The target is the regulatory protein RecX from Pseudomonadota: MGFTALSLKGRALRLLSQREHSRDELRRKLARHVQEGEDLEAVLDDLQAKDFISEARVVESTVHRRASRLGAARIRQELQAKGVAPDLVQQAVAGLHDTEFARAHALWARRFDALPGDARERGRQGRFLLTRGFSGEVIHRVLRGEIPDDRDSQA

The starting design is a 69-residue minibinder: SEEEREEIMITLRRMQIVIYFLLFELEDESSAAARASASSEFVRRNRRRRRVLSRMLRAVDRALDFLQQ

The site is largely helical. The binder's first helix lies along target residues K9 to Q18 and also meets target K50, F52 and R57. All structures and binding outcomes here are computed, and none has been measured. Each variant is made from and compared with the template, the best design so far. Residues belong to the binder unless marked as the target's.

## Variant 1

Problem: F21->D is predicted to impair recognition of the target. True?

Solution: True, predicted recognition is impaired. F21, in the first helix, rests against target L13 and R14, whereas the aspartate variant cannot be placed reliably. A short, charged side chain probably makes poor cover for the leucine.

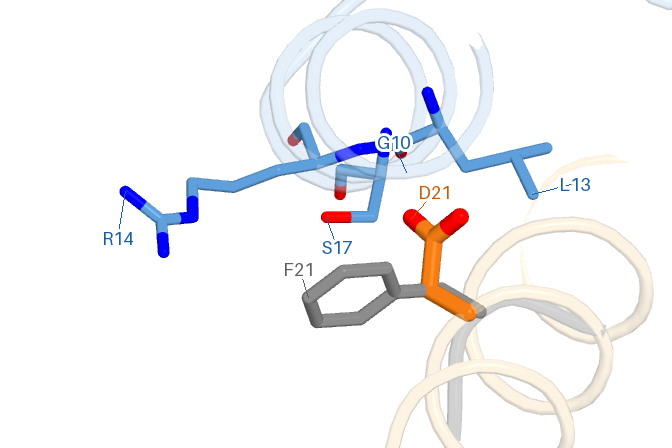
F21->D, overlaid on the earlier pose, near target G10, L13, R14 and S17, with the old side chain gray, the new one orange and target residues blue. The close-ups each come from a single predicted structure, whose polar contacts are dashed; the text counts only contacts that most of the models share.

## Variant 2

Problem: Is F21->Y predicted to bind more strongly than the template?

Solution: No, more weakly. The ring that meets target L13 and R14 only gains a hydroxyl, yet the pose becomes uncertain. Together with aspartate, this suggests the position dislikes polar groups.

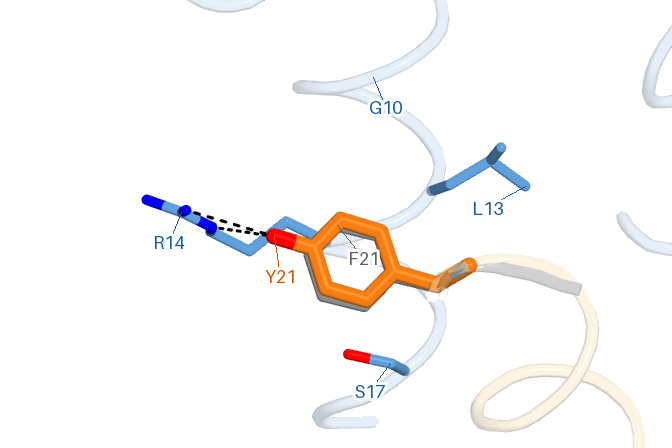
F21->Y beside target G10, L13, R14 and S17.

## Variant 3

Problem: Characterise the predicted binding outcome of F24->H.

Solution: Predicted binding improves, and this becomes the template. Histidine keeps phenylalanine's contacts with target K9, G10 and L13, adding hydrogen bonds to target S7 and the backbone of target G10. A more polar residue may suit this edge of the site.

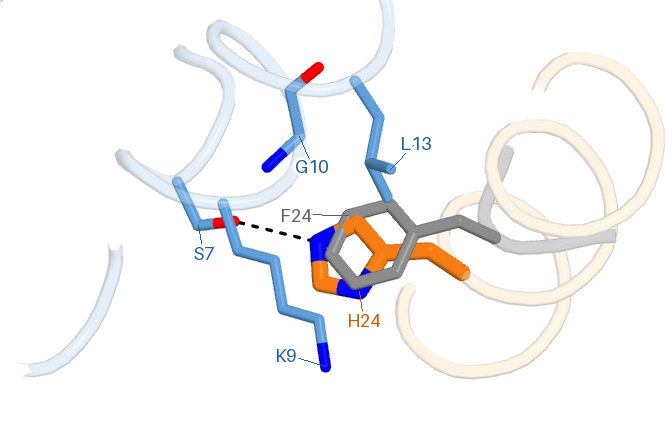
F24->H among target S7, K9, G10 and L13.

## Variant 4

Problem: Make a call on R14->K: keep, cut or indifferent?

Solution: Cut; predicted binding worsens. R14 hydrogen-bonds to the backbone of target L16 and leans on target R19, while lysine yields no dependable pose. Positive charge alone seems insufficient, perhaps because arginine offers more reach and more hydrogen-bond donors.

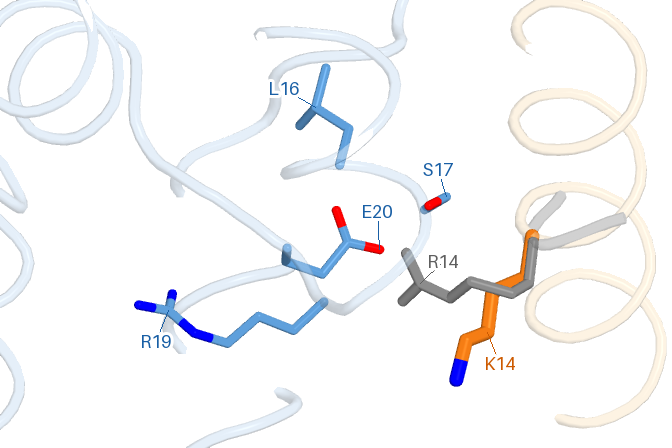
R14->K near target L16, S17, R19 and E20.

## Variant 5

Problem: How does H24->S stack up against the template on predicted binding?

Solution: Roughly level, so H24 stays. Serine only grazes target S7, K9, G10 and L13, giving up histidine's hydrogen bonds and packing. The earlier gain may therefore owe more to replacing phenylalanine with something smaller and polar than to those bonds.

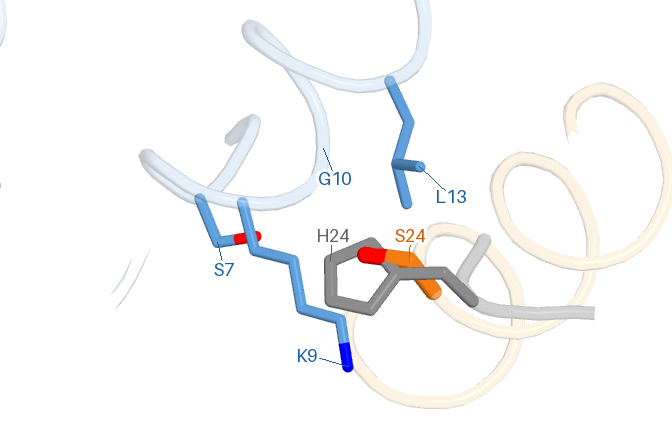
H24->S among target S7, K9, G10 and L13.

## Variant 6

Problem: How does Q16->I fare against the template?

Solution: It fares far worse in predicted binding. Q16 lies against target F52, and with isoleucine no convincing complex emerges. A branched, nonpolar side chain may fit less well beside that ring than flexible glutamine.

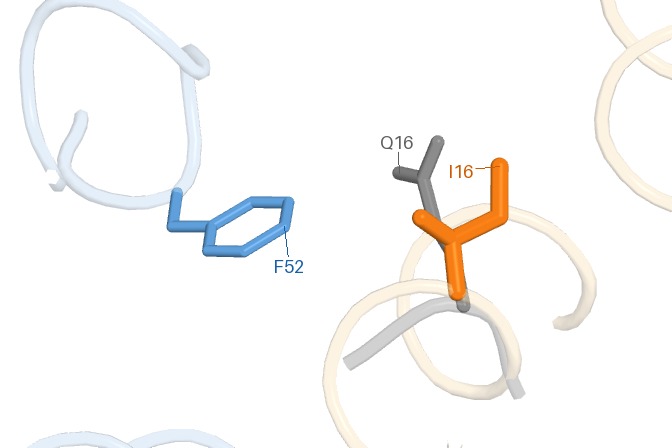
Q16->I, overlaid on the earlier pose, beside target F52.

## Variant 7

Problem: D28->Q is expected to impair recognition. True?

Solution: Not true; predicted recognition improves, and the substitution is carried forward. D28 brushes target S7, while glutamine makes no lasting contact. Elsewhere, Y20 gains a hydrogen bond to target K50 and F21 reaches target L6, so the benefit may be indirect.

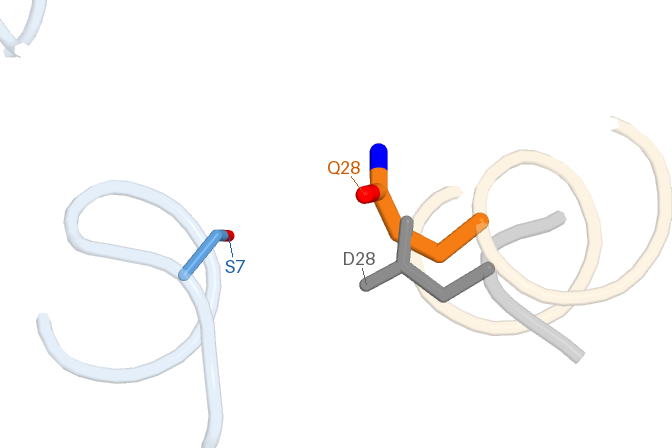
D28->Q near target S7.

## Variant 8

Problem: Is Y20->Q a stronger predicted binder than the template?

Solution: No, a far weaker one. Y20 nestles against target L13, K50 and F52 and hydrogen-bonds to that lysine. Glutamine leaves the pose unresolved, probably because an amide cannot replace the ring's broad packing surface.

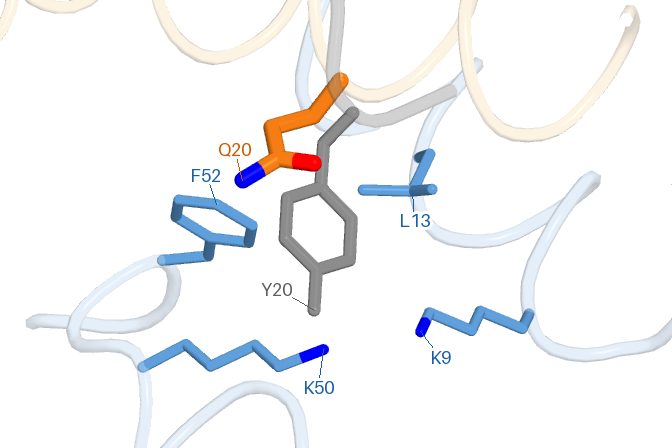
Y20->Q among target K9, L13, K50 and F52.

## Variant 9

Problem: Characterise the computed binding outcome of E6->F.

Solution: Predicted binding improves, giving a new template. E6, early in the first helix, has no stable contact, whereas phenylalanine settles against target E60 and H64. The added packing probably helps, as may removing a negative charge from this acidic neighbourhood.

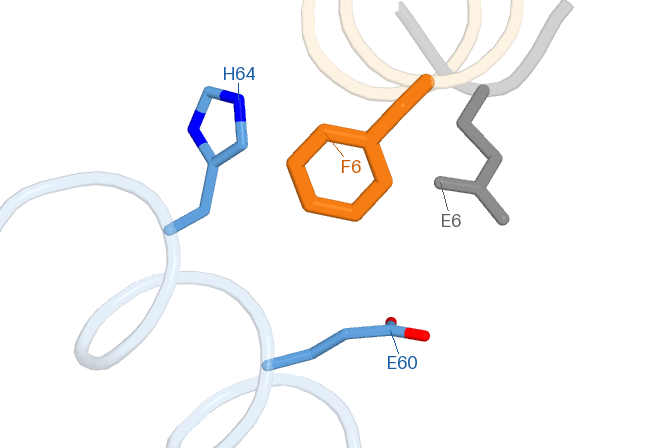
E6->F beside target E60 and H64.

## Variant 10

Problem: What is the call on A63->I: keep, cut or indifferent?

Solution: Indifferent; predicted binding is flat, and A63 stays. This position is in the second helix, where neither side chain engages the target.

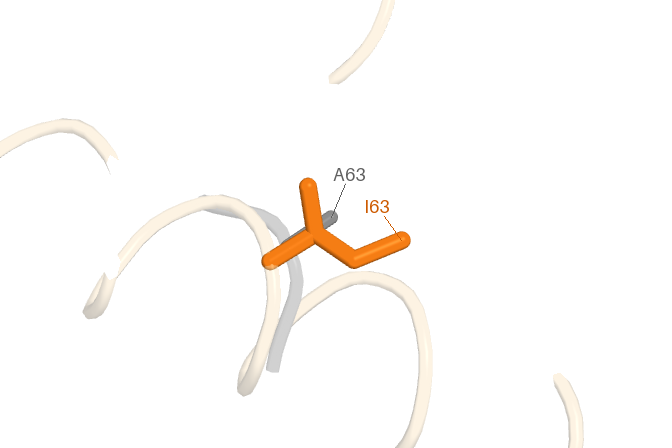
A63->I, with no target residue close enough to be drawn.

## Variant 11

Problem: Where does R14->Q stand against the template on predicted binding?

Solution: Behind it. In this template R14 only skims target S17, Q18 and R19, and glutamine skims the first two. Such faint contacts do not explain the drop, though lysine also fell short here.

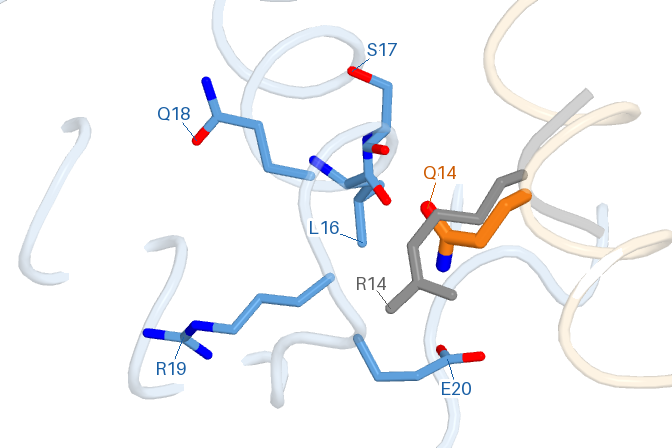
R14->Q near target L16, S17, Q18, R19 and E20.

## Variant 12

Problem: Briefly, how does L23->I/E25->I fare against the template?

Solution: It fares better in predicted binding, and both substitutions are kept. Position 23 has no steady contact either way. E25 lightly touches target L6, S7 and G10, and I25 only the leucine. Meanwhile R14 gains a salt bridge to target E20, a hydrogen bond to the target L16 backbone and packing against target R19. That may explain the gain, but neither substitution can be credited alone.

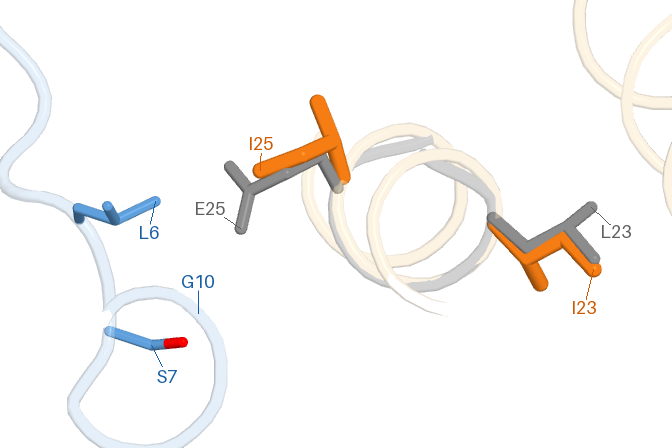
L23->I/E25->I near target L6, S7 and G10.

## Variant 13

Problem: Y20->K is predicted to impair recognition. True?

Solution: True, predicted recognition is greatly impaired. Tyrosine sits against target L13, K50 and F52, but the lysine variant finds no trustworthy pose. As with glutamine, losing the ring is the likely cause, and a positive charge near target K50 may add to it.

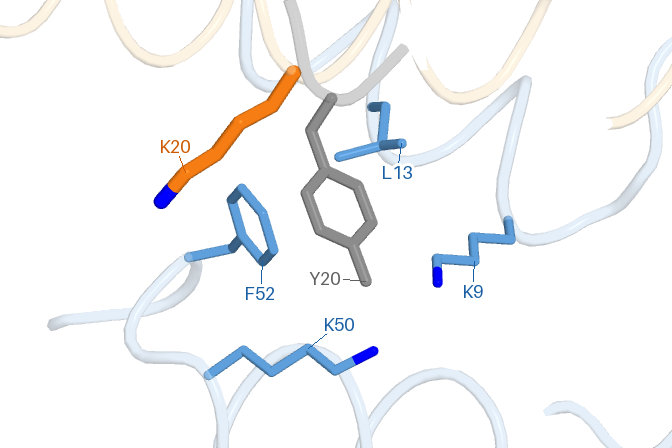
Y20->K among target K9, L13, K50 and F52.

## Variant 14

Problem: Is F6->M expected to bind more strongly than the template?

Solution: No, about equally, so F6 remains. Methionine holds the contact with target H64 but loses the one with target E60. A nonpolar side chain seems sufficient here, even without a ring.

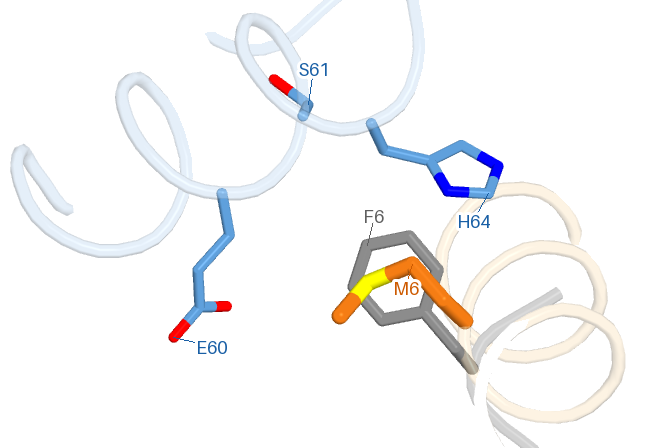
F6->M beside target E60, S61 and H64.

## Variant 15

Problem: Characterise the predicted binding outcome of M9->K/V18->G.

Solution: Predicted binding is essentially unchanged, and the template stands. Neither residue at position 9 makes a persistent contact, and position 18 only grazes target S17 before and after. Both appear peripheral.

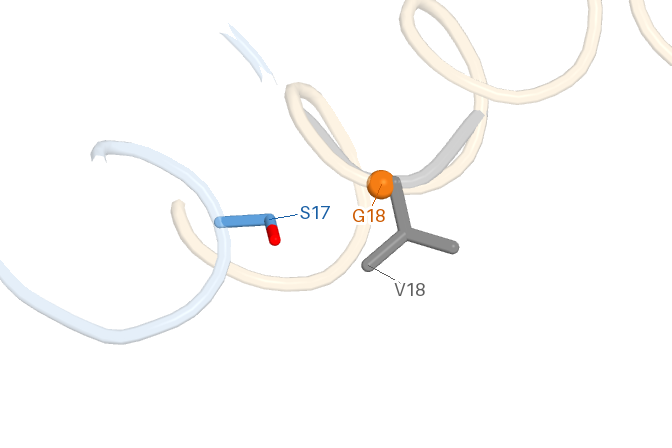
V18->G near target S17.

## Variant 16

Problem: Make a call on F6->W/I17->L: keep, cut or indifferent?

Solution: Cut; predicted binding worsens. Tryptophan retains target E60 and H64, adding contact with target S61 and a hydrogen bond to the histidine. Leucine retains target L16, S17 and F52 but loses target L13. R14 also loses its links to target L16, R19 and E20. These losses may outweigh the gains, though the responsible substitution is not isolated.

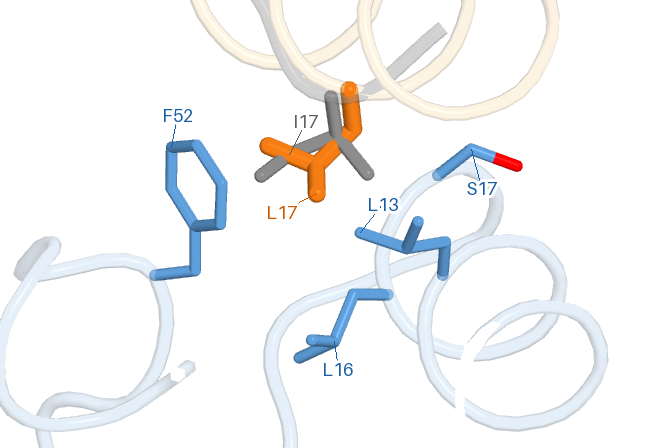
I17->L among target L13, L16, S17 and F52.

## Variant 17

Problem: How does F6->L/R14->I stack up against the template on predicted binding?

Solution: Behind it. L6 meets target H64 but no longer target E60, while I10 gains contact with target S61 and H64. I14 merely brushes target S17, without arginine's salt bridge, backbone hydrogen bond or packing. Earlier variants make position 14 the likelier cause, but this pair cannot settle it.

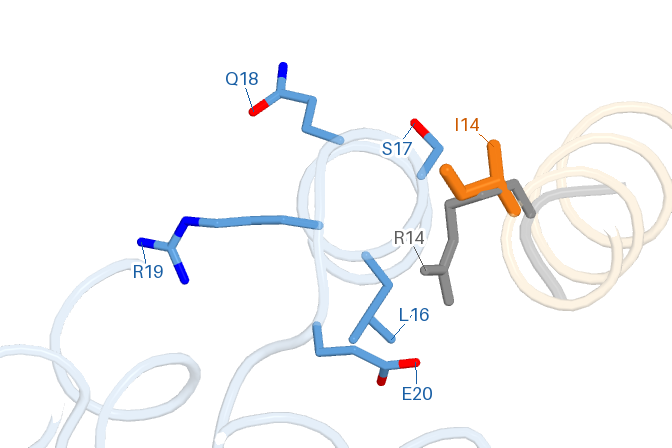
R14->I near target L16, S17, Q18, R19 and E20.

## Variant 18

Problem: How does V18->I fare against the template?

Solution: It fares about equally in predicted binding, so V18 stays. Both side chains make only glancing contact with target S17, and the extra carbon finds no new partner.

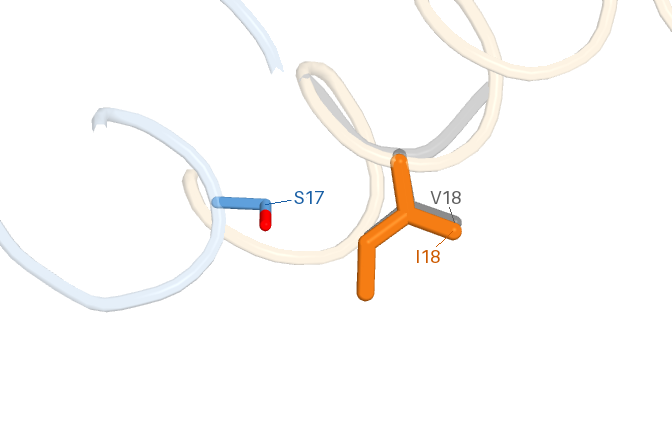
V18->I near target S17.

## Variant 19

Problem: R13->Q/H24->V is expected to impair recognition. True?

Solution: True, predicted recognition is impaired. R13 forms a salt bridge with target D51 and lies along target R57 despite their like charges, while glutamine just skims that arginine. Valine keeps target K9 and L13 but loses the hydrogen bond to target S7, and I17 slips off target L13. Since serine was tolerated at position 24, the lost salt bridge is a plausible but unproven cause.

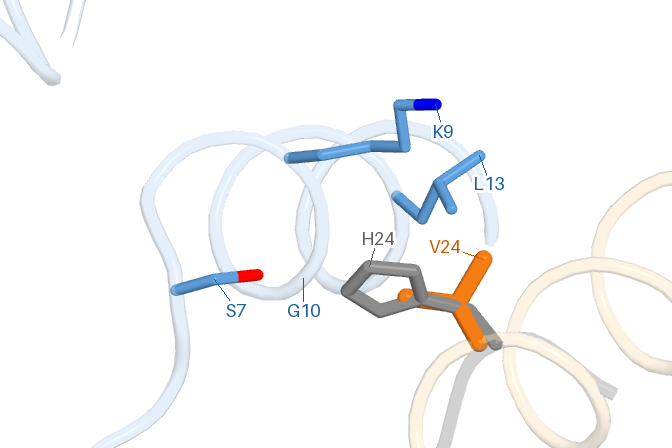
H24->V among target S7, K9, G10 and L13.

## What the target wants

The best design is variant 12, carrying E6->F/L23->I/F24->H/E25->I/D28->Q. It has a confidently modelled interface and is predicted to bind far better than the start.

Its sequence is: SEEERFEIMITLRRMQIVIYFLIHILEQESSAAARASASSEFVRRNRRRRRVLSRMLRAVDRALDFLQQ

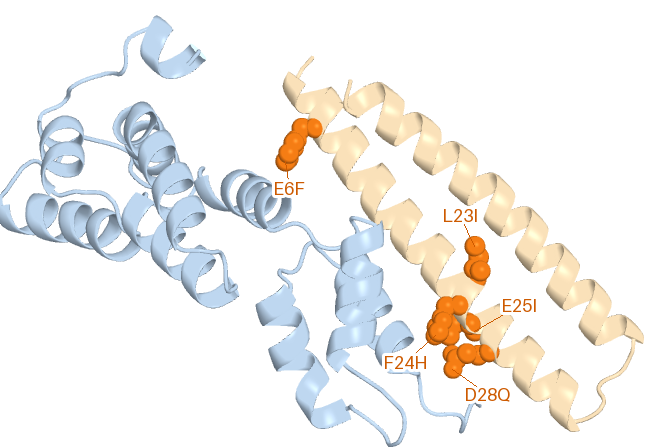
The final complex, with the target pale blue, the binder pale orange and side chains that differ from the start as orange spheres.

The predictions favor a first helix that covers target L13 and F52 with I17, Y20 and F21, flanked by glutamine at 16. They favor arginine at 14, reaching target E20 and the target L16 backbone, and more tentatively at 13, beside target D51. Position 6 does well with phenylalanine or methionine against target H64, and position 24 with polar histidine or serine. Glutamine at 28 and the isoleucine pair at 23 and 25 seem to help indirectly, while positions 9, 18 and 63 tolerate the changes tried.

The predictions argue against losing the ring at 20, adding polar groups at 21, placing isoleucine at 16 or replacing R14, even with lysine.